Tuning a nanobody interface with the chaperone SecB

The target was SecB from Eubacteriales, a chaperone involved in protein export. The site lay mainly on its strands, which presented nonpolar Ile22 and Phe69 among polar and charged residues such as Asp20, Lys24, Arg36, Asn38 and Ser67. A loop running from Pro62 to Gly64 and a helix bearing Lys128 completed the surface.

Target sequence: MRITTNYESPLVLKNIMITDGIFKRTEDSLENVELRVNVAHNIEQLSEVEYKITLELSVADPEGKLSVFVKGMAVFETEQENKMLIERNTIAIMFPYFRSYVSTLTTQPGMTPIVLPAMNIVAMLAQKNE

Starting nanobody: QVQLQESGGGLVQAGGSLRLSCAAAGRTSNILRMGWFRQAPGKEREFVGTMFLGGDSTYYADSVKGRFIISRDNAKNTVYLQMNSLKPEDTAVYYCAAEDPYSPNPDVFNYWGQGTQVTVSS

This is the structural model for those sequences.
């Protein structure tokens, strides 16, 4: 499936897919559970103008009562080589798709669906650089 | 598929320090987090702390915050628990645990070590 638009951008999303969605929980109540969001990513340059981004998203409580894990990838195309544009923008573009999938995975009996809040992706990723 | 081996337990005086290690072997590439639990005799197993390996985010139980520090050695697939300012109440068997989301085991923490004894004398 490919998404296209009439509103051109210097950064073109060519392909996006979720490859893994995993939900696990204990039988314990989730009523007072505090969930933490963890993100990991990898950027692979496929050519001068094509970049593959792999994103892993975890939503879980530290004690292990609930764990939601989502992995996916996207391919982006630029007009010319531009690693900075890729590094600054792609995760933020991908994140809404992952947020939607987390809601889908958690729409089930015995819990309120998880809707991830708006998050400062740039700050989150800066911490991951060490 | 994943084997966890704790080491570093022992007897220590109150106020002292001890460092536990948990080495992971086997198919470790999908481990999402590693953490520590403890169980004192006659008590339920208690969460101590965990580290998500993708970003080194750490989380601790209130009873150990500021005293215990989790760290890792990426080259050796090893997670450490530095225990400082130990109290007699910290006496327990300490277990390393790991989550591999791809494991067919339905538990969230689906791999566990054998445990290592920590005894804090007053």
């Amino acid at each position: 499936m490919r998404i296209t638009t009439n509103y051109e951008s210097p950064l073109v999303l060519k392909n996006i897919m979720i490859t893994d969605g995993i939900f696990k929980r204990t039988e314990d109540s989730l009523e007072n559970v505090e969930l933490r969001v963890n993100v990991a990513h990898n950027i692979e340059q496929l050519s001068e103008v094509e970049y593959k981004i792999t994103l892993e998203l975890s939503v879980a409580d530290p004690e292990g009562k609930l764990s939601v894990f989502v992995k996916g990838m996207a391919v982006f195309e630029t007009e010319q080589e531009n690693k900075m544009l890729i590094e600054r923008n792609t995760i933020a573009i991908m994140f809404p798709y992952f947020r939607s999938y987390v809601s889908t995975l958690t729409t089930q009996p015995g819990m309120t669906p998880i809707v991830l809040p708006a998050m400062n992706i740039v700050a989150m990723l800066a911490q991951k650089n060490e | 598929q994943v084997q966890l081996q704790e080491s570093g337990g022992g007897l220590v005086q109150a106020g002292g320090s001890l460092r536990l290690s948990c080495a992971a072997a086997g198919r470790t590439s999908n481990i999402l987090r590693m953490g520590w639990f403890r169980q004192a005799p006659g008590k339920e197993r208690e969460f101590v702390g965990t580290m998500f390996l993708g970003g080194d985010s750490t989380y601790y139980a209130d009873s150990v915050k500021g005293r215990f520090i989790i760290s890792r050695d990426n080259a050796k697939n090893t997670v450490y628990l530095q225990m400082n300012s130990l109290k007699p109440e910290d006496t327990a068997v300490y277990y390393c645990a790991a989550e591999d989301p791809y494991s067919p085991n339905p538990d969230v923490f689906n791999y566990w070590g054998q445990g290592t004894q920590v005894t804090v004398s007053s």

Every structure and binding outcome here came from computation, and none was measured in an experiment. Residues were numbered sequentially along each chain, without an antibody numbering scheme. In each round, a script introduced mutations into the parent sequence, meaning the best nanobody so far, and the variant was compared with that parent.

At the outset, the nanobody's CDR1 loop reached target Ser58, Phe69 and the backbone around Pro62. CDR2 lay near target Arg36 and Asn38, while CDR3 covered the patch around target Ile22, Lys24, Gly64 and Phe69.

Round 1 introduced p.Pro101Tyr/p.Val108Gln into CDR3, and the variant was a far poorer predicted binder. In the parent, Pro101 rested against target Phe69, and Val108 against target Lys24, Gly64 and Ser67. The variant could not be placed reliably, so its contacts were unknown. A bulky ring and a polar amide may have fitted badly where two compact, nonpolar side chains had been.

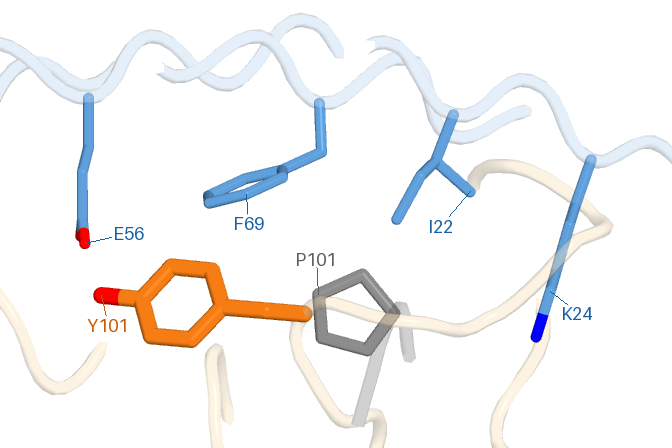
The p.Pro101Tyr variant is overlaid on the parent's pose near target Ile22, Lys24 and Phe69, with the old side chain gray, the new one orange and target residues blue. Each close-up shows one of several predicted models, with close polar atoms joined by dashes; the description keeps to bonds found in a majority of the models.

With p.Pro101Ser/p.Phe109His in round 2, the modelled interaction got much weaker. Ser101 did not keep proline's contact with target Phe69, nor His109 the phenylalanine's contact with target Gly64. The nanobody shifted, separating its Leu32 from target Ser58 and breaking the hydrogen bond from its Tyr102 to target Asp20. Making both CDR3 positions more polar probably removed packing that steadied the loop.

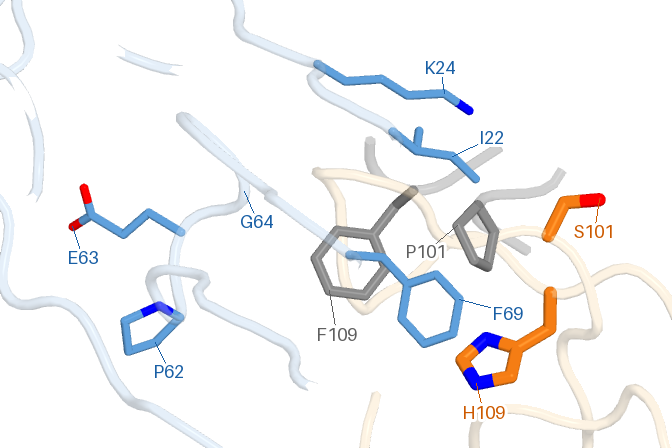
The p.Pro101Ser/p.Phe109His mutations are shown with target Ile22, Lys24, Pro62 to Gly64 and Phe69.

Round 3 combined p.Leu32Ala/p.Glu99Arg/p.Pro101Thr, which the calculation strongly disfavored. Leu32 in CDR1 had lain against target Ser58 and Phe69, Glu99 had hydrogen-bonded to target Ser67, and Pro101 had also met Phe69. No dependable pose emerged. The mutations altered two partners of the same aromatic ring and reversed a charge, and any of these could have mattered.

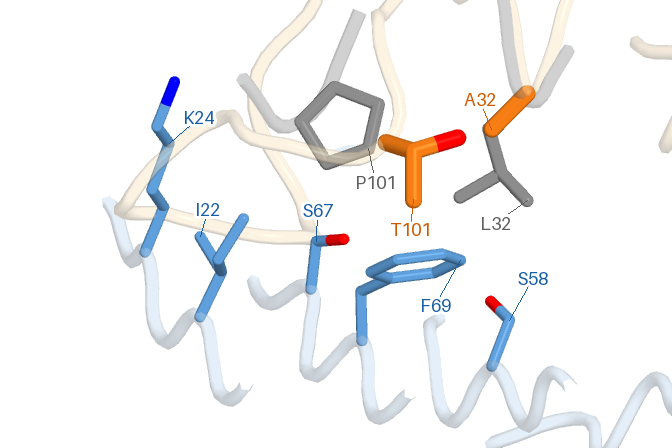
An overlay on the parent's pose shows p.Pro101Thr and p.Leu32Ala near target Ser58, Ser67 and Phe69.

In round 4, p.Gly55Asp/p.Asn110Gln left predicted binding essentially unchanged. Gly55 in CDR2 had only grazed target Lys128, whereas Asp55 hydrogen-bonded to target Asn38. CDR3 position 110 stayed at the fringe of target Lys24, and the nanobody's Pro101 gained a backbone hydrogen bond to that lysine. Extra hydrogen bonds need not pay, since polar groups give up water to form them. The parent was retained.

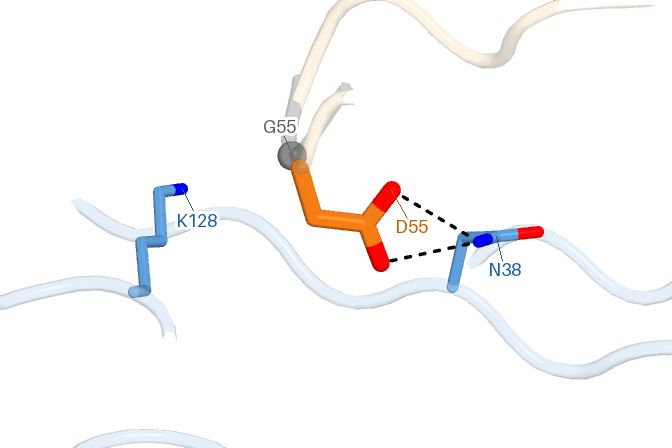
The p.Gly55Asp mutation is shown beside target Asn38 and Lys128.

Round 5 tested p.Tyr59Val/p.Phe109Thr/p.Asn110His, and the variant was predicted to bind far worse. Tyr59 in CDR2 had leaned on target Arg36 and Pro62, Phe109 had covered target Gly64, and Asn110 had hardly reached the target. The variant's placement was too uncertain to interpret, but exchanging two aromatic rings for short, branched side chains plausibly removed too much contact surface.

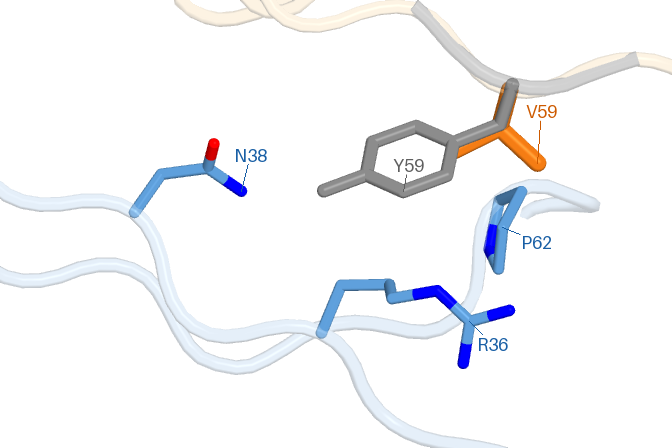
The p.Tyr59Val variant is superposed on the parent's pose beside target Arg36, Asn38 and Pro62.

The round 6 pair, p.Pro106Glu/p.Val108Met in CDR3, underperformed in silico. Position 106 remained marginal to target Lys24, so the glutamate found no salt bridge. Met108 kept valine's contacts and extended to target Arg25, Lys65 and Leu66. That wider reach did not explain the decline, which may have reflected the flexibility of methionine or the loss of a loop-stiffening proline.

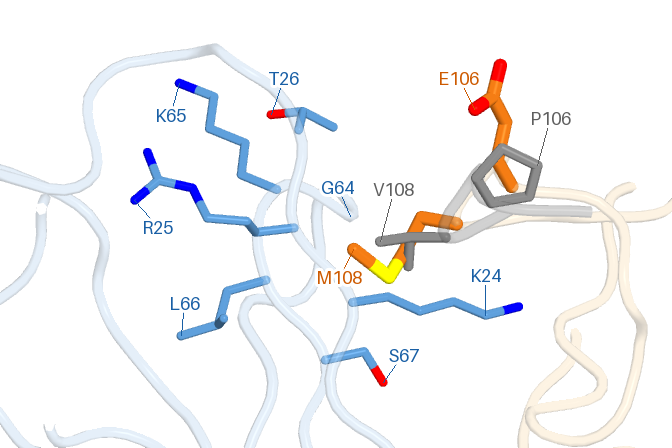
The p.Val108Met and p.Pro106Glu mutations appear with target Lys24 to Thr26 and Gly64 to Ser67.

Round 7 brought p.Phe52Ser/p.Ser103Asp/p.Val108Ala and yielded a poorer predicted binder. Ser52 in CDR2 still met target Asn38 but lost Ala60, and Ala108 kept only target Gly64. Asp103 preserved the backbone hydrogen bond to target Lys24. New contacts elsewhere, including a hydrogen bond from nanobody Tyr59 to target Glu34, came with the loss of Arg33 and Thr50 contacts to target Pro62. Shrinking two nonpolar side chains probably loosened the fit.

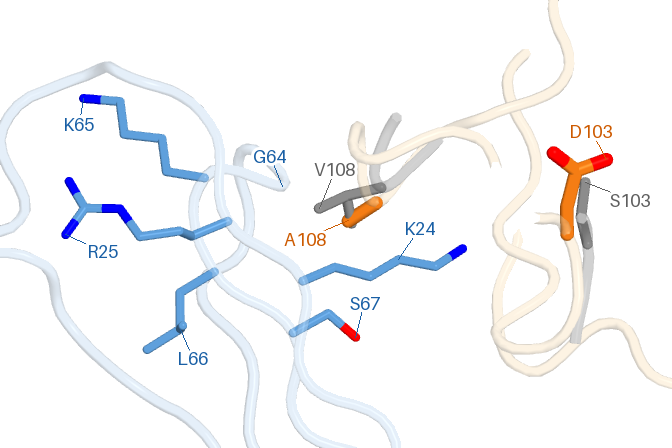
The p.Val108Ala and p.Ser103Asp mutations appear with target Lys24, Arg25 and Gly64 to Ser67.

For p.Asn105Ser/p.Phe109Tyr in round 8, the modelled interaction got stronger, and both CDR3 mutations entered the parent sequence. Ser105 held the same backbone hydrogen bond to target Lys24 as asparagine had. Tyr109 still covered target Gly64, but also packed against Glu63 and hydrogen-bonded to the Pro62 backbone. A ring tipped with a hydroxyl seemed well suited to this target loop, although neither mutation was tested alone.

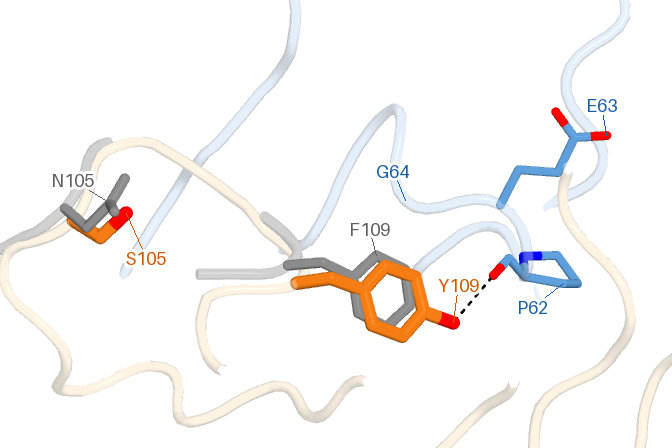
The p.Phe109Tyr/p.Asn105Ser mutations are shown with target Pro62, Glu63 and Gly64.

Round 9 applied p.Asp56Gly/p.Ser57Asn to CDR2, and the variant outperformed its parent in silico. Asp56 had made no lasting contact, and Gly56 merely brushed target Lys128. Ser57, by then only skimming target Asn38, gave way to an asparagine that hydrogen-bonded to it. The longer amide may have bridged the gap, while glycine may have eased the turn of the loop. Both were carried forward.

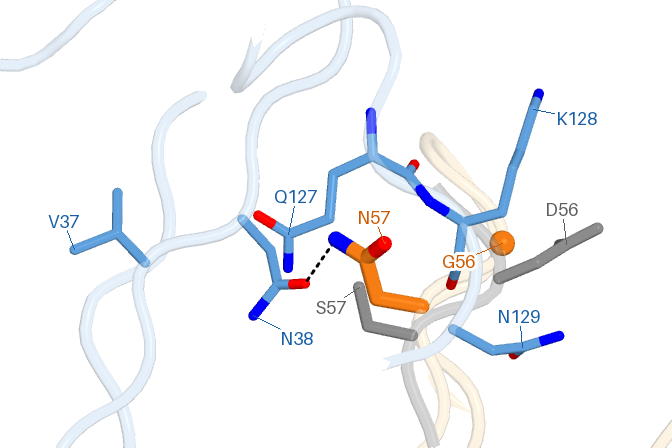
The p.Ser57Asn and p.Asp56Gly mutations appear near target Val37, Asn38 and Gln127 to Asn129.

In round 10, p.Phe52Leu/p.Asn57Ser/p.Tyr59Leu was predicted to bind much worse. Leu52 still packed against target Asn38, but Ser57 lost the hydrogen bond to it. The parent's Tyr59 now touched target Arg36, Asn38 and Pro62 and hydrogen-bonded to Asn38, whereas Leu59 retained only Arg36. CDR1 also lost contacts with target Ser58 and Pro62. Stripping two hydrogen bonds from Asn38 likely contributed, and new contacts from nanobody Pro101 did not compensate.

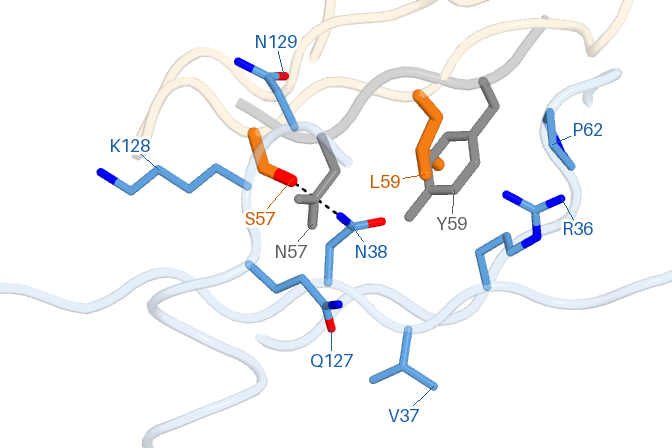
The p.Tyr59Leu and p.Asn57Ser mutations are shown with target Arg36 to Asn38, Pro62 and Gln127 to Asn129.

The calculation disfavored round 11's p.Thr58Asn/p.Tyr102Leu. Nanobody position 58 had no stable target contact before or after. In CDR3, Leu102 still touched target Asp20 and Phe69, but lacked tyrosine's hydrogen bond to Asp20 and its packing against Ile22. This was the likelier cause, since tyrosine could serve both the acidic and the nonpolar parts of that patch.

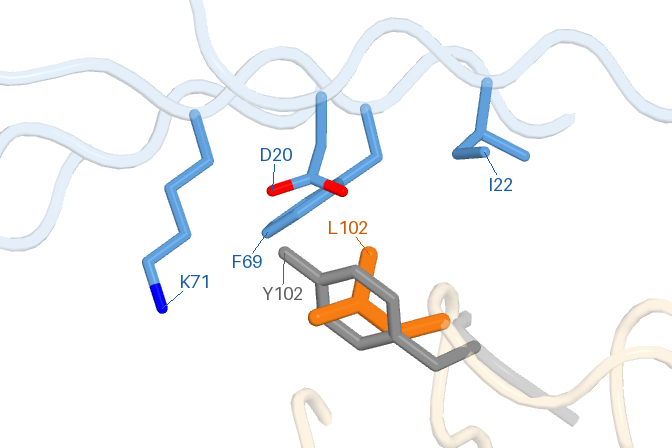
The p.Tyr102Leu mutation is shown among target Asp20, Ile22, Phe69 and Lys71.

Round 12 introduced p.Gly54Arg/p.Gly55Ala/p.Thr58Ile into CDR2, giving a better predicted binder that became the parent sequence. Both glycines had made only glancing contacts. Arg54 now packed against target Glu56 and formed a salt bridge with it, while Ala55 settled against target Asn38 and Val39. Ile58 made no steady contact, and Asn57 traded its hydrogen bond to target Asn38 for packing. Charge pairing and a closer fit plausibly shared the credit.

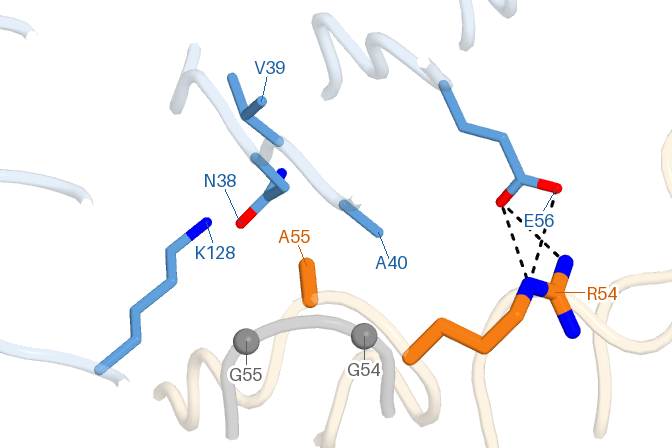
The p.Gly55Ala and p.Gly54Arg mutations appear with target Asn38 to Ala40, Glu56 and Lys128.

With p.Arg33Tyr/p.Ser103Glu/p.Tyr109Phe in round 13, the modelled interaction got weaker. Arg33 in CDR1 had hydrogen-bonded to the backbone of target Asp61 and Pro62, but Tyr33 bonded to target Asn38 and Ser58 instead. Phe109 kept only target Gly64, giving up the Pro62 hydrogen bond, while Glu103 retained its backbone link to target Lys24. The new bonds apparently did not make up for the lost hold on the target loop.

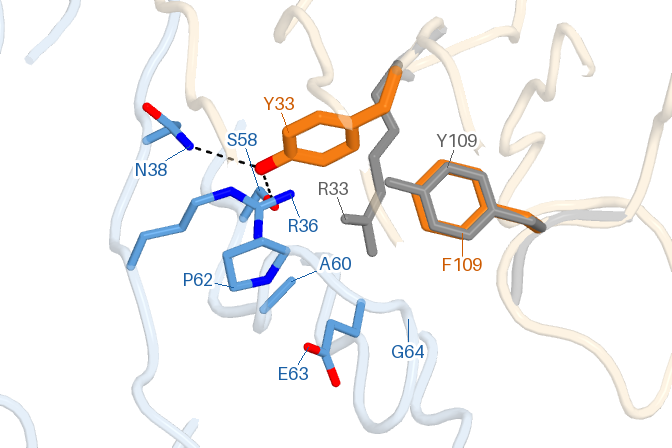
The p.Arg33Tyr and p.Tyr109Phe mutations are shown with target Asn38, Ser58 and Pro62 to Gly64.

Round 14 tried p.Asn57Phe/p.Tyr102Glu/p.Ser103Ala, which underperformed in silico. Phe57 scarcely reached target Asn38, against which asparagine had packed, and Ala103 kept the backbone bond to target Lys24. Glu102 touched target Ile22 but lost Phe69, and it put a negative charge beside target Asp20 where a hydrogen bond had been. Repulsion between the two acids probably added to the cost of losing the ring.

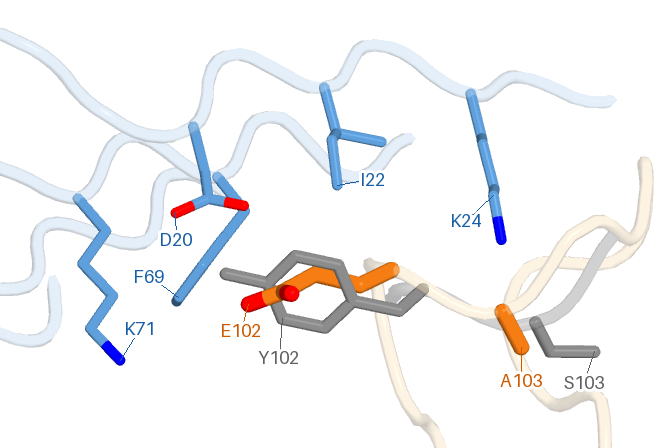
The p.Tyr102Glu and p.Ser103Ala mutations appear with target Asp20, Ile22, Lys24 and Phe69.

The round 15 variant, p.Glu99Tyr/p.Pro101Leu/p.Ser103Asn, was predicted to bind worse. Tyr99 packed against target Lys24 but abandoned the hydrogen bond to target Ser67. Leu101 added target Ile22 to its Phe69 contact, and Asn103 maintained the backbone bond to target Lys24. Although nanobody Ile58 gained backbone bonds to target Lys128 and Glu130, Leu32, Arg33 and Tyr102 each lost a contact. The bulkier CDR3 may have nudged its neighbors out of place.

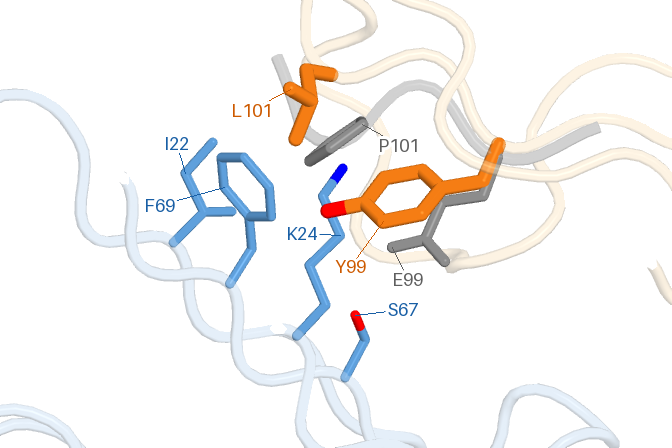
The p.Pro101Leu and p.Glu99Tyr mutations are shown with target Ile22, Lys24, Ser67 and Phe69.

Round 16 placed p.Ala55Ile/p.Asn57Thr/p.Tyr59Trp in CDR2 and produced a poorer predicted binder. Ile55 exchanged target Val39 for Ala40, and Thr57 added a hydrogen bond to target Asn38. Trp59 kept target Arg36 and Pro62 and reached Glu34, but lost tyrosine's contacts with Asn38. Nanobody Leu32 and Phe52 both left target Ser58, suggesting that the larger side chains disturbed the surrounding fit.

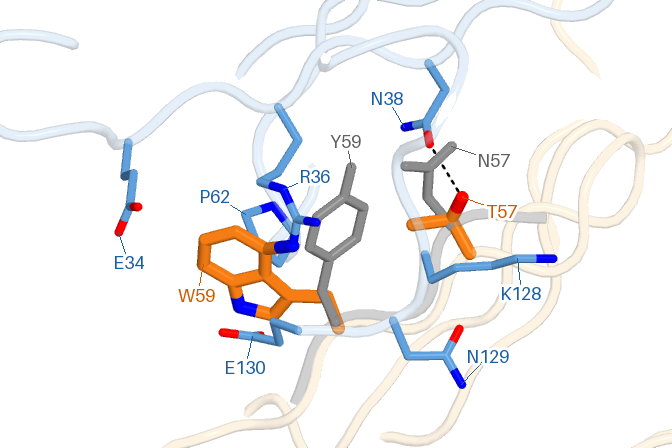
The p.Tyr59Trp and p.Asn57Thr mutations appear near target Glu34, Arg36, Asn38 and Pro62.

In round 17, p.Arg33Met/p.Arg54Lys/p.Tyr59Ser was heavily disfavored by the calculation. Met33 could not reproduce arginine's hydrogen bonds to the backbone of target Asp61 and Pro62. Ser59 hydrogen-bonded to target Arg36 and still touched Pro62, but lost Asn38. Lys54 preserved the salt bridge with target Glu56, so positions 33 and 59 were the likelier sources of the decline.

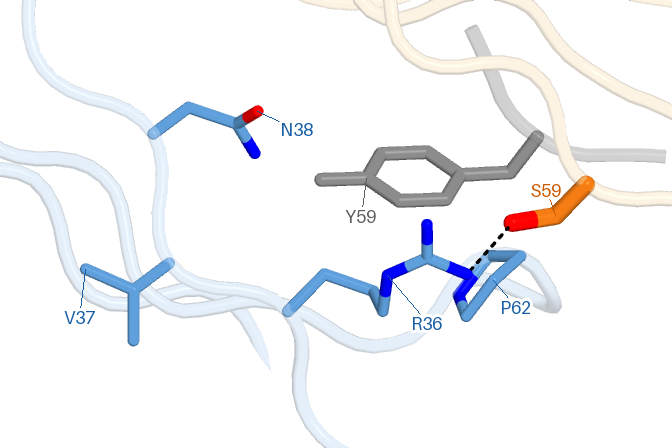
The p.Tyr59Ser mutation is shown with target Arg36, Val37, Asn38 and Pro62.

The best design overall came from round 12 and carried p.Gly54Arg/p.Gly55Ala/p.Asp56Gly/p.Ser57Asn/p.Thr58Ile/p.Asn105Ser/p.Phe109Tyr. It was a far better predicted binder than the starting nanobody, and its interface was modelled with confidence.

Final nanobody: QVQLQESGGGLVQAGGSLRLSCAAAGRTSNILRMGWFRQAPGKEREFVGTMFLRAGNIYYADSVKGRFIISRDNAKNTVYLQMNSLKPEDTAVYYCAAEDPYSPSPDVYNYWGQGTQVTVSS

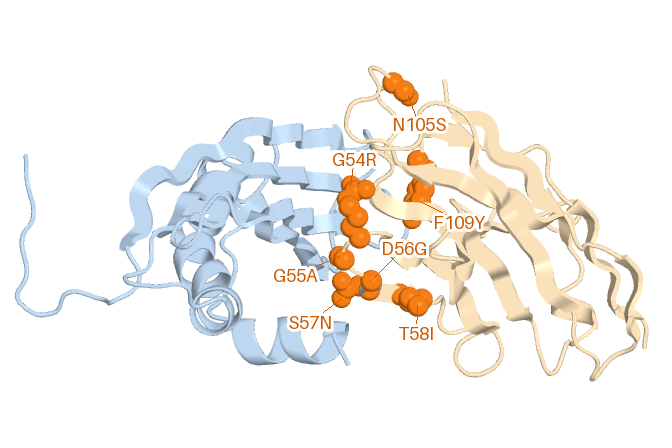
The whole final complex shows the target in pale blue and the nanobody in pale orange, with side chains that differ from the start as orange spheres.

Because mutations always came in groups, the preferences at single positions remained inferences. The predictions favored a nanobody that held the target's Asp61 to Gly64 loop through backbone hydrogen bonds from Arg33 and Tyr109, supported by packing from Thr50 and framework Phe47. Around target Asn38, they favored aromatic Phe52 and Tyr59, a small Ala55 and a polar Asn57, with a positive side chain at position 54 to pair with target Glu56.

Against target Phe69, the preferred designs kept nonpolar Leu32 and Pro101, together with Tyr102, whose hydroxyl reached target Asp20. They also kept Glu99 for its hydrogen bond to target Ser67, a compact Val108, and backbone bonds from positions 103 and 105 to target Lys24. The calculations argued against an acid beside target Asp20, against replacing Pro101 or the interface tyrosines, and against winning new contacts at the expense of those already holding the target loop.